Side chains and fit in a minibinder for a DUF669 protein

The starting design is a helical minibinder of 91 residues, set against a DUF669 domain-containing protein from Planctomycetota. Every structure and binding outcome described here comes from computation, not measurement.

Target: MANLNGFNASEVEPNHVFEAIPAGKYIAAITSSEMKPTKRGDGSYLELELTVIEGEYQNRKVWDRLCINHPNELTQKIARGNLSAICRAVSVLEPKDSVELHNLPMQITVRCKTRPETSEIDNEIKGYTAIPSQETNATEESTNSDPPPWKR

Starting design: GYYEREKDVIRVLKKLADLMFLYSQNKFKDDEEFKNAVVKIIYEVPPENLDLLIEKYEEYLKNLDEVGRKSIFDDVLLLLKEVRKRYREAA

The predicted pose of the binder on its target:
């Protein structure tokens, strides 16, 4: 038990400790998704949490935000193009809900960028592609009874 | 009169948007190929229209939320400003 007298969480920004992973290509899956309004309220974006599912950086998370409803035509076109790439990468071409894209492996290309306000290094997802031709998910047994390996 | 100035700038802005979309679709082998294509499009604008192109592009960026402002959009703005700097130094 610890005394927290005088502490007011609403006066303190929570720390977000998201260490950047190196730029490169990773095998990852969407582990969370949520539609949120833009700050201006004139559009909405799909926020995606991607978890690296193999390799040296397994379990590390990167996020993307796709402004799929946005008054700026280019921003919307680019975001919808990225959503299309995700759908093609996981072979779910007509999702009715973003949860249909969860826990399906794909390859992501990650860049590093510097946040202008803090000089912290962050990740940005550059693109989404199908896993290169060595894996087939045509085996029906693997989809049925077990949680994905990264969820265990 | 150059009432065609704004029309010409909008044409080039649309070409830039097309390149940025193609970039998002992985249609360039690397960032350098994309940036070279962008520079080529920027030079289609006469020097006297470059300030207007930059103004329109900055207005476009201001209309993005921080969520929609991908780092590649800032790269395009840097390229625009570099071309303007070169023209001003040559004048």
């Amino acid at each position: 038990m610890a005394n927290l007298n005088g502490f007011n969480a609403s006066e303190v920004e929570p720390n977000h400790v998201f260490e950047a992973i190196p730029a490169g290509k990773y095998i990852a899956a969407i582990t969370s998704s949520e539609m949120k309004p833009t700050k201006r309220g004139d559009g909405s974006y799909l926020e995606l949490e991607l978890t690296v599912i193999e390799g040296e950086y397994q379990n590390r998370k990167v996020w993307d935000r796709l402004c799929i409803n946005h008054p700026n035509e280019l921003t919307q076109k680019i975001a919808r193009g990225n959503l299309s790439a995700i759908c093609r990468a996981v072979s779910v071409l007509e999702p009715k809900d973003s949860v249909e894209l969860h826990n399906l492996p794909m390859q992501i290309t990650v860049r590093c960028k510097t946040r202008p306000e803090t000089s912290e290094i962050d990740n940005e997802i550059k693109g989404y592609t199908a896993i290169p031709s060595q894996e087939t998910n045509a085996t029906e047994e693997s989809t049925n009874s077990d949680p994905p390996p990264w969820k265990r | 009169g150059y009432y065609e100035r704004e029309k010409d700038v909008i044409r080039v802005l649309k070409k830039l948007a097309d390149l940025m979309f193609l970039y998002s679709q992985n249609k360039f082998k690397d960032d350098e190929e994309f940036k070279n294509a962008v520079v080529k499009i920027i030079y289609e604008v006469p020097p006297e229209n470059l300030d207007l192109l930059i103004e329109k592009y900055e207005e476009y960026l201001k209309n993005l939320d921080e969520v929609g402002r991908k780092s590649i959009f800032d790269d395009v703005l840097l390229l625009l400003k570099e071309v303007r700097k070169r023209y001003r130094e040559a004048a």

The binder's first helix lies along a target helix bearing Leu74, Lys77 and Ile78. Its third helix reaches the target loops around Arg40 and Asn72, while its second and fourth meet strands carrying the target's Arg111, Lys113, Glu124 and Lys126. Each variant is built on the current lead, initially this design, and compared with it.

The first variant has lysine in place of Ile10, a first-helix residue with no lasting target contact. It will presumably show stronger binding than the starting design, as modelled, and becomes the current lead. The lysine makes no lasting contact either, so the interface does not explain the gain.

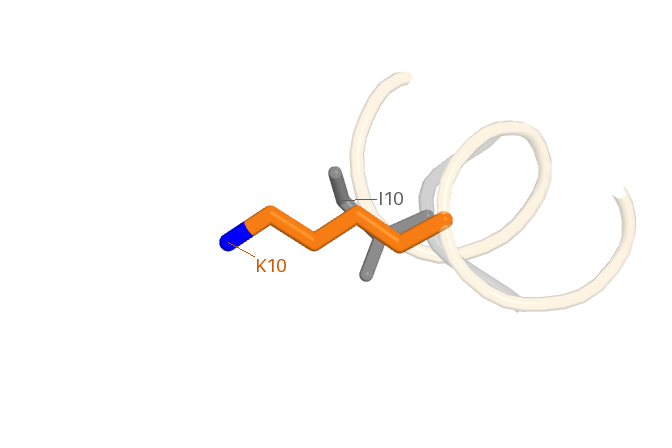
Lysine (orange) in place of Ile10 (gray), with no target residue (otherwise blue) near enough to draw. In every panel, a dashed line is a polar contact in that particular model; the description keeps to bonds found in a majority of the models.

Next comes leucine in place of Phe21, which rests against target Lys77 from the first helix. Probably, this leaves the binder holding the target far less tightly, and the prediction yields no reliable placement. Leucine is hydrophobic too, but may lack the broad face needed against the target helix.

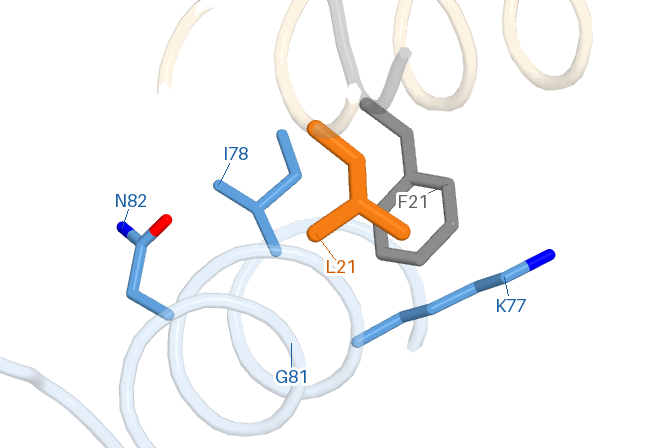
Leucine in place of Phe21, with target Lys77, Ile78, Gly81 and Asn82.

A third-helix variant has tyrosine in place of Asp65, which touches target Thr38, and tryptophan in place of Val67, which nestles against target Tyr45, Arg65 and Cys67. Predicted binding after these substitutions: greatly reduced, tentatively. No dependable bound arrangement emerges. The large rings may crowd the site, though neither can be blamed individually.

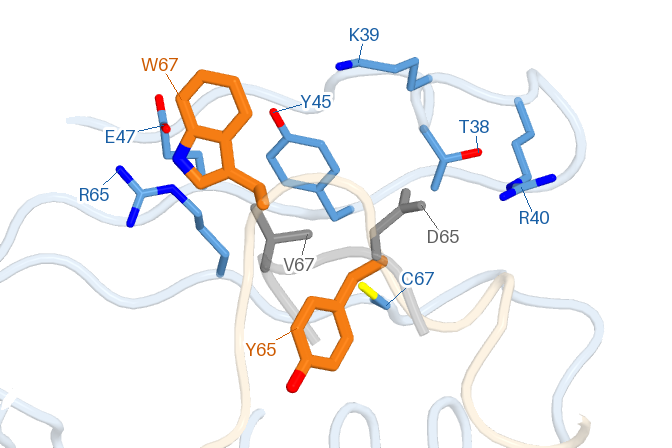
Tyrosine in place of Asp65 and tryptophan in place of Val67, with target Thr38, Tyr45, Arg65 and Cys67.

Threonine in place of Asp65 changes only the neighbour of target Thr38. This variant is expected to bind much more weakly than the current lead. Its position on the target is uncertain, but the loss suggests that aspartate's charge or shape matters.

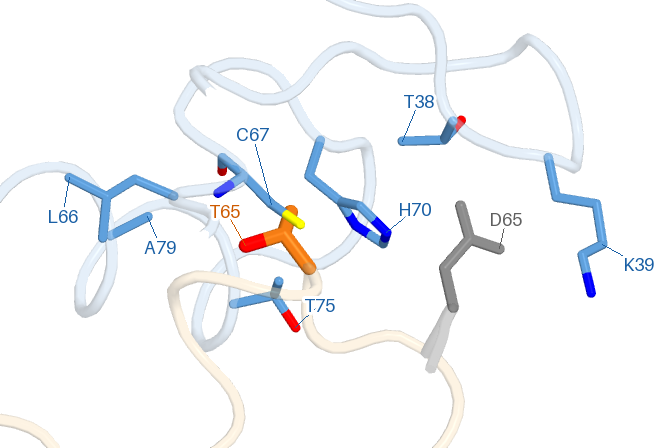
Threonine in place of Asp65, laid onto the earlier design's pose, with target Thr38, Lys39 and His70.

In the first helix, tyrosine goes in place of both Ala17 and Phe21, which touch target Leu74 and Lys77 respectively. Probably, the modelled binder holds about as tightly, so the current lead stays. Both tyrosines keep those partners and Tyr21 also meets target Ile78, while binder Gln25 loses its hydrogen bond to the backbone of target Gly81. Taken with the leucine result, this suggests that position 21 prefers an aromatic ring.

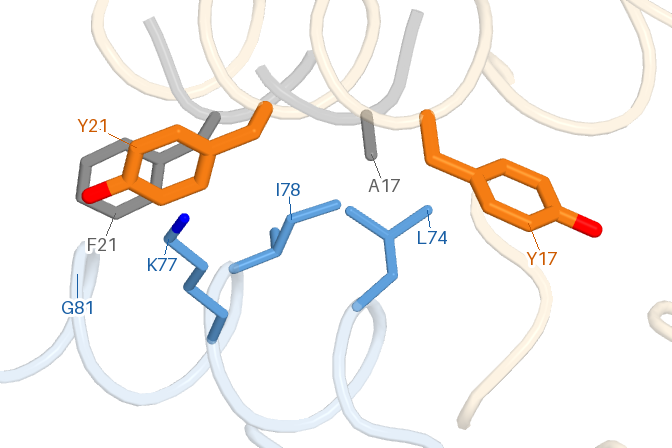
Tyrosines in place of Ala17 and Phe21, with target Leu74, Lys77, Ile78 and Gly81.

Serine in place of Asn26 shortens a loop residue that grazes target Gly127, Tyr128 and Thr129. Computed binding afterward: essentially unchanged, tentatively, and the substitution is not kept. Serine brushes only target Thr129, so the other light contacts seem to contribute little.

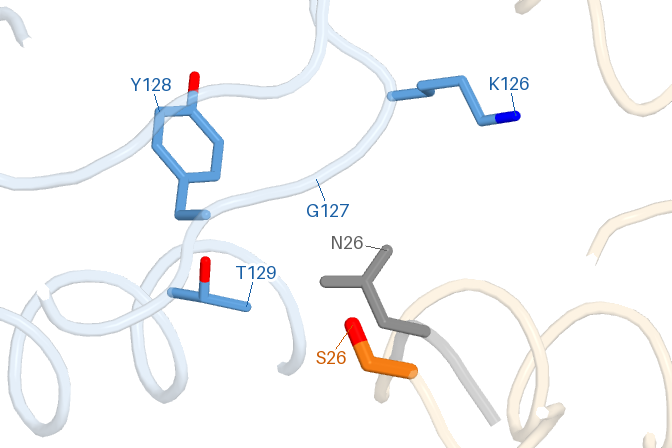
Serine in place of Asn26, with target Lys126 through Thr129.

Lysine in place of Ser71 alters a fourth-helix residue that hydrogen-bonds to target Arg111 and Glu124, the latter through its backbone as well. The variant will presumably show far weaker binding, by prediction. It finds no convincing seat on the target, perhaps because a long, charged chain cannot reproduce serine's close hydrogen bonds.

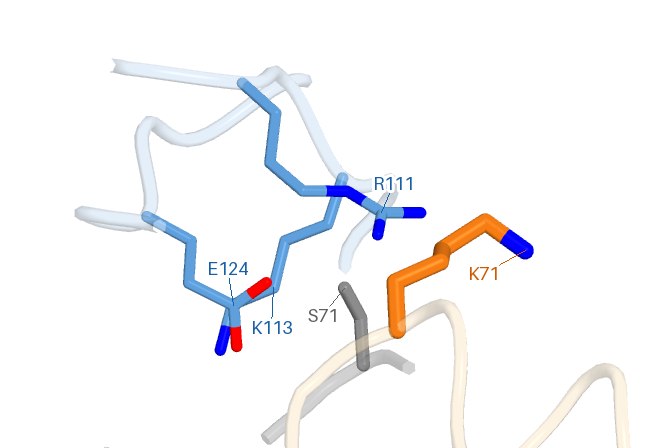
Lysine in place of Ser71, laid onto the earlier design's pose, with target Arg111, Lys113 and Glu124.

Another variant has threonine in place of Ile41, a second-helix residue without steady target contact, and phenylalanine in place of Tyr60, which lies against target Asn72 and Leu74 and hydrogen-bonds to target Thr75. Probably, the pair leaves the modelled binder gripping far more tightly, and both substitutions enter the current lead. Binder Thr41 has no steady partner, and Phe60 rests on target Asn72. New hydrogen bonds join binder Asp65 to target His70 and the backbone of binder Gly68 to target Thr75. Meanwhile binder Gln25 loses its bond to target Gly81, and binder Leu64 leaves target Thr75. Removing the tyrosine hydroxyl may let the third helix settle differently, but the two substitutions' effects cannot be separated.

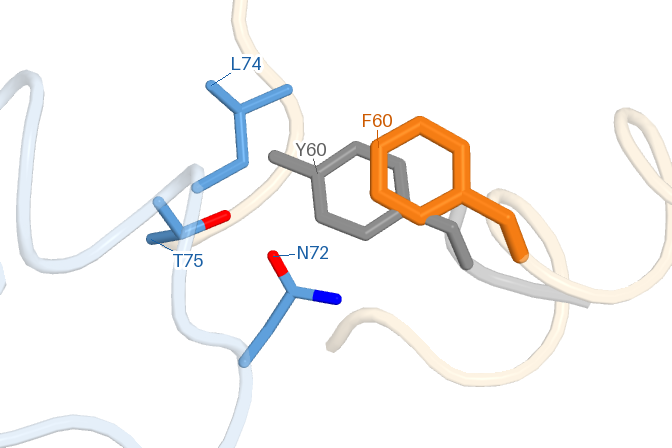
Phenylalanine in place of Tyr60, with target Asn72, Leu74 and Thr75.

Asparagine in place of Leu64 puts a polar group where the third helix touches target Asn72. Predicted binding after this substitution: sharply reduced, tentatively. Asparagine contacts and hydrogen-bonds to target Thr75, and binder Phe60 reaches target Leu74. However, the bonds from binder Asn63, Asp65 and Gly68 to target Arg40, His70 and Thr75 disappear. The new hydrogen bond apparently comes at the expense of the surrounding network.

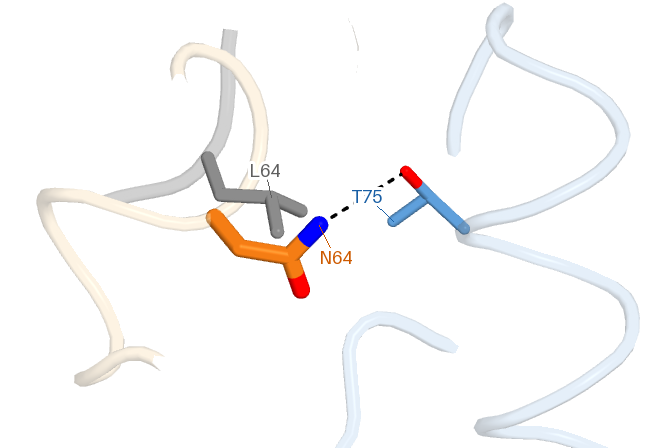
Asparagine in place of Leu64, with the old binder laid onto the new pose beside target Thr75.

Aspartate in place of Ser71 changes a residue that now touches target Lys113 and hydrogen-bonds to target Glu124. This variant is expected to show weaker binding than the current lead. Aspartate forms a salt bridge with that lysine but also presses against the glutamate, and repulsion between the negative charges plausibly outweighs the benefit.

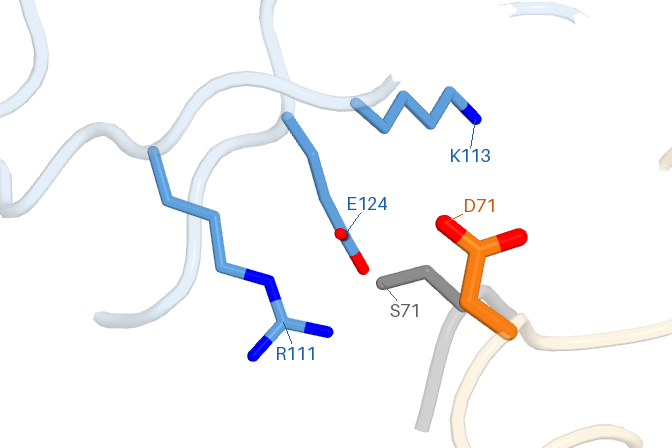
Aspartate in place of Ser71, with target Arg111, Lys113 and Glu124.

Arginine in place of the same Ser71 is paired with phenylalanine in place of Ser24, a first-helix neighbour of target Ile78. Probably, these leave the modelled binder attached far less tightly. Phenylalanine retains the contact with target Ile78, and arginine touches target Lys113 without bonding to target Glu124. Binder Asp31 gains a salt bridge to target Arg111, but binder Gly68 loses its bond to target Thr75. The result fits a preference for serine at position 71, although phenylalanine may share the blame.

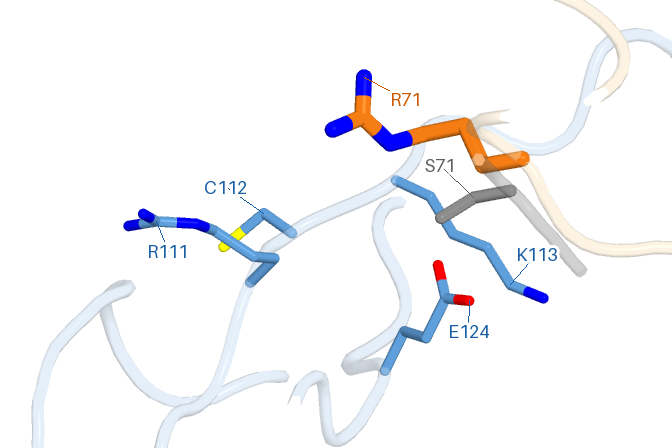
Arginine in place of Ser71, with target Arg111, Lys113 and Glu124.

Aspartate in place of Glu66 and tryptophan in place of Arg69 alter the third helix and the following loop, where neither original residue holds a steady target contact. Computed binding after the pair: reduced, tentatively. Neither replacement gains a partner, and the bond between binder Gly68 and target Thr75 is lost, suggesting an indirect effect on the loop's shape.

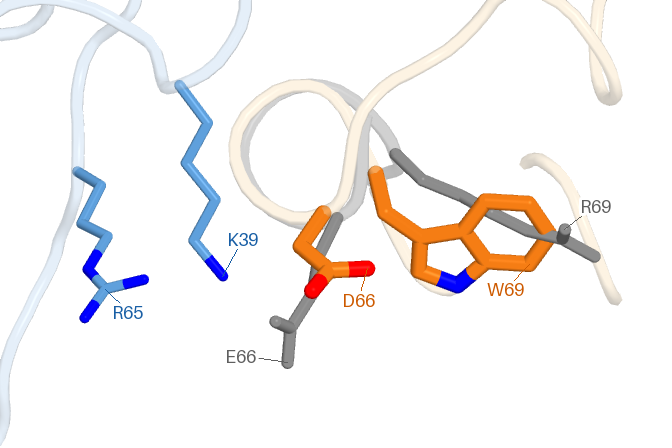
Aspartate in place of Glu66 and tryptophan in place of Arg69, with target Lys39 and Arg65.

Nearby, glutamate in place of Asp65 and proline in place of Gly68 change the residues bonded to target His70 and Thr75. The variant will presumably show much weaker binding, as computed. Glutamate finds no steady partner, and proline, which has no backbone NH to donate, leans on target Arg65 instead. Binder Phe60 gains contact with target Leu74, and binder Glu66 with target Lys39 and Arg40, but this seems not to repay the missing hydrogen bonds. Either substitution could be responsible.

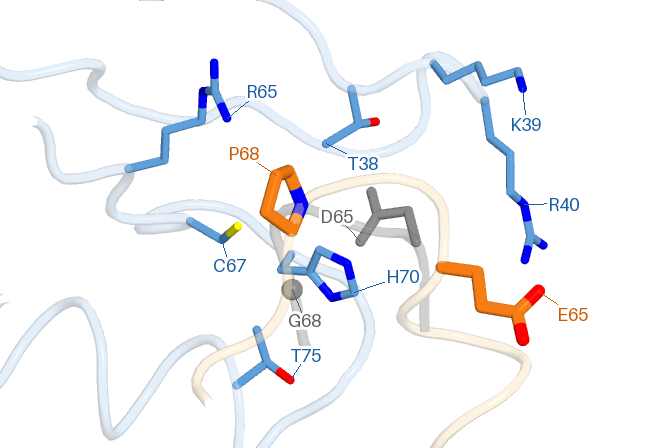
Glutamate in place of Asp65 and proline in place of Gly68, with target Arg65, His70 and Thr75.

Methionine in place of Phe73 replaces a fourth-helix ring lying against target Leu74 and Ile78. Probably, this leaves the modelled binder holding less tightly. Methionine keeps only the leucine contact, so a flexible chain may cover this hydrophobic patch less well than a ring.

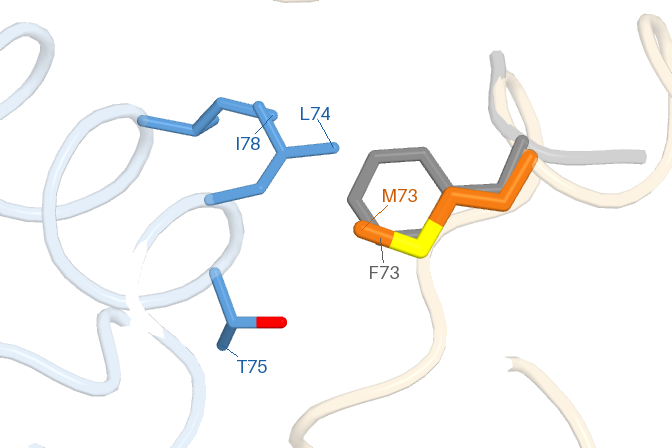
Methionine in place of Phe73, with target Leu74, Thr75 and Ile78.

Tyrosine in place of Phe73 adds a hydroxyl to the ring at that same patch. Predicted binding after this substitution: improved, tentatively, and the variant becomes the current lead. Tyrosine only skims target Ile78 and Asn82, and binder Ala17 loses contact with target Leu74. The hydroxyl might suit the patch's polar edge, but the contacts do not account for the gain.

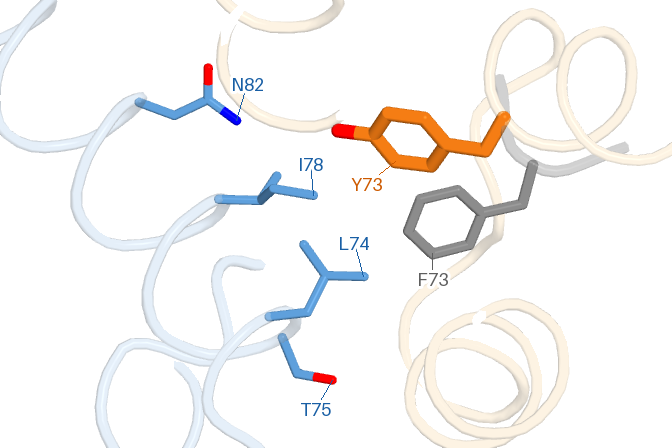
Tyrosine in place of Phe73, with target Leu74, Thr75, Ile78 and Asn82.

Histidine in place of Tyr23 changes a first-helix residue that hydrogen-bonds to target Arg111 and lies against target Lys126. This variant is expected to bind more weakly than the current lead. Histidine sustains neither contact, plausibly because it is too short, although binder Tyr73 now settles against target Ile78.

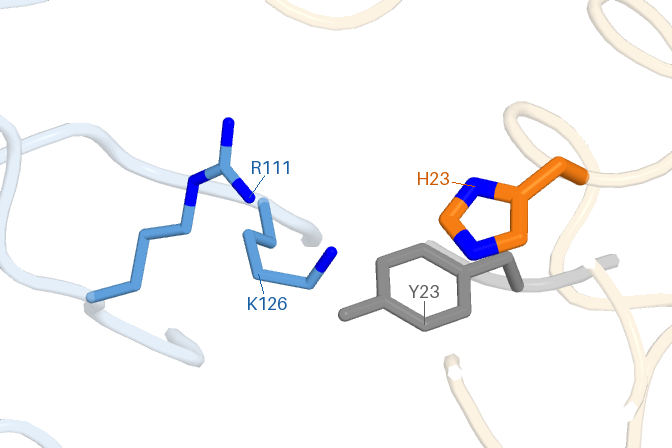
Histidine in place of Tyr23, with target Arg111 and Lys126.

The best design overall carries lysine in place of Ile10, threonine in place of Ile41, phenylalanine in place of Tyr60 and tyrosine in place of Phe73. Its interface is confidently modelled, and it is predicted to bind far better than the starting design.

Final design: GYYEREKDVKRVLKKLADLMFLYSQNKFKDDEEFKNAVVKTIYEVPPENLDLLIEKYEEFLKNLDEVGRKSIYDDVLLLLKEVRKRYREAA

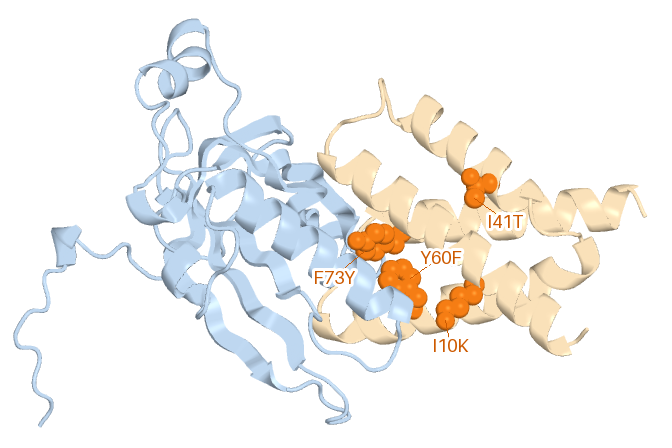
The whole final complex, with the target pale blue, the binder pale orange and side chains that differ from the start as orange spheres.

The predictions favor aromatic binder residues along the target helix. In the final model, where some contacts shift, Phe21 covers target Gly81 and Ala85, and Phe60 covers target Leu74, Thr75 and Ile78. Tyrosine is preferred at binder position 73, and non-aromatic replacements at 21 and 73 fare poorly. Against the target strands, the favored binder has Tyr23 reaching target Arg111 and Lys126, a small, neutral Ser71 bonding to target Glu124, and a compact Val67 beside target Tyr45. Binder Asp18, Asp31 and Lys70 add salt bridges to target Lys77, Arg111 and Asp64, though no variant tests them.

The predictions also favor keeping binder Lys10, and Thr41 together with Phe60, although neither the lysine nor the threonine has a steady target partner. They argue against a longer or charged side chain at binder position 71, a shorter one at 23, and disturbing the stretch from Leu64 to Arg69, where even single substitutions of Leu64 or Asp65 carry a large predicted cost.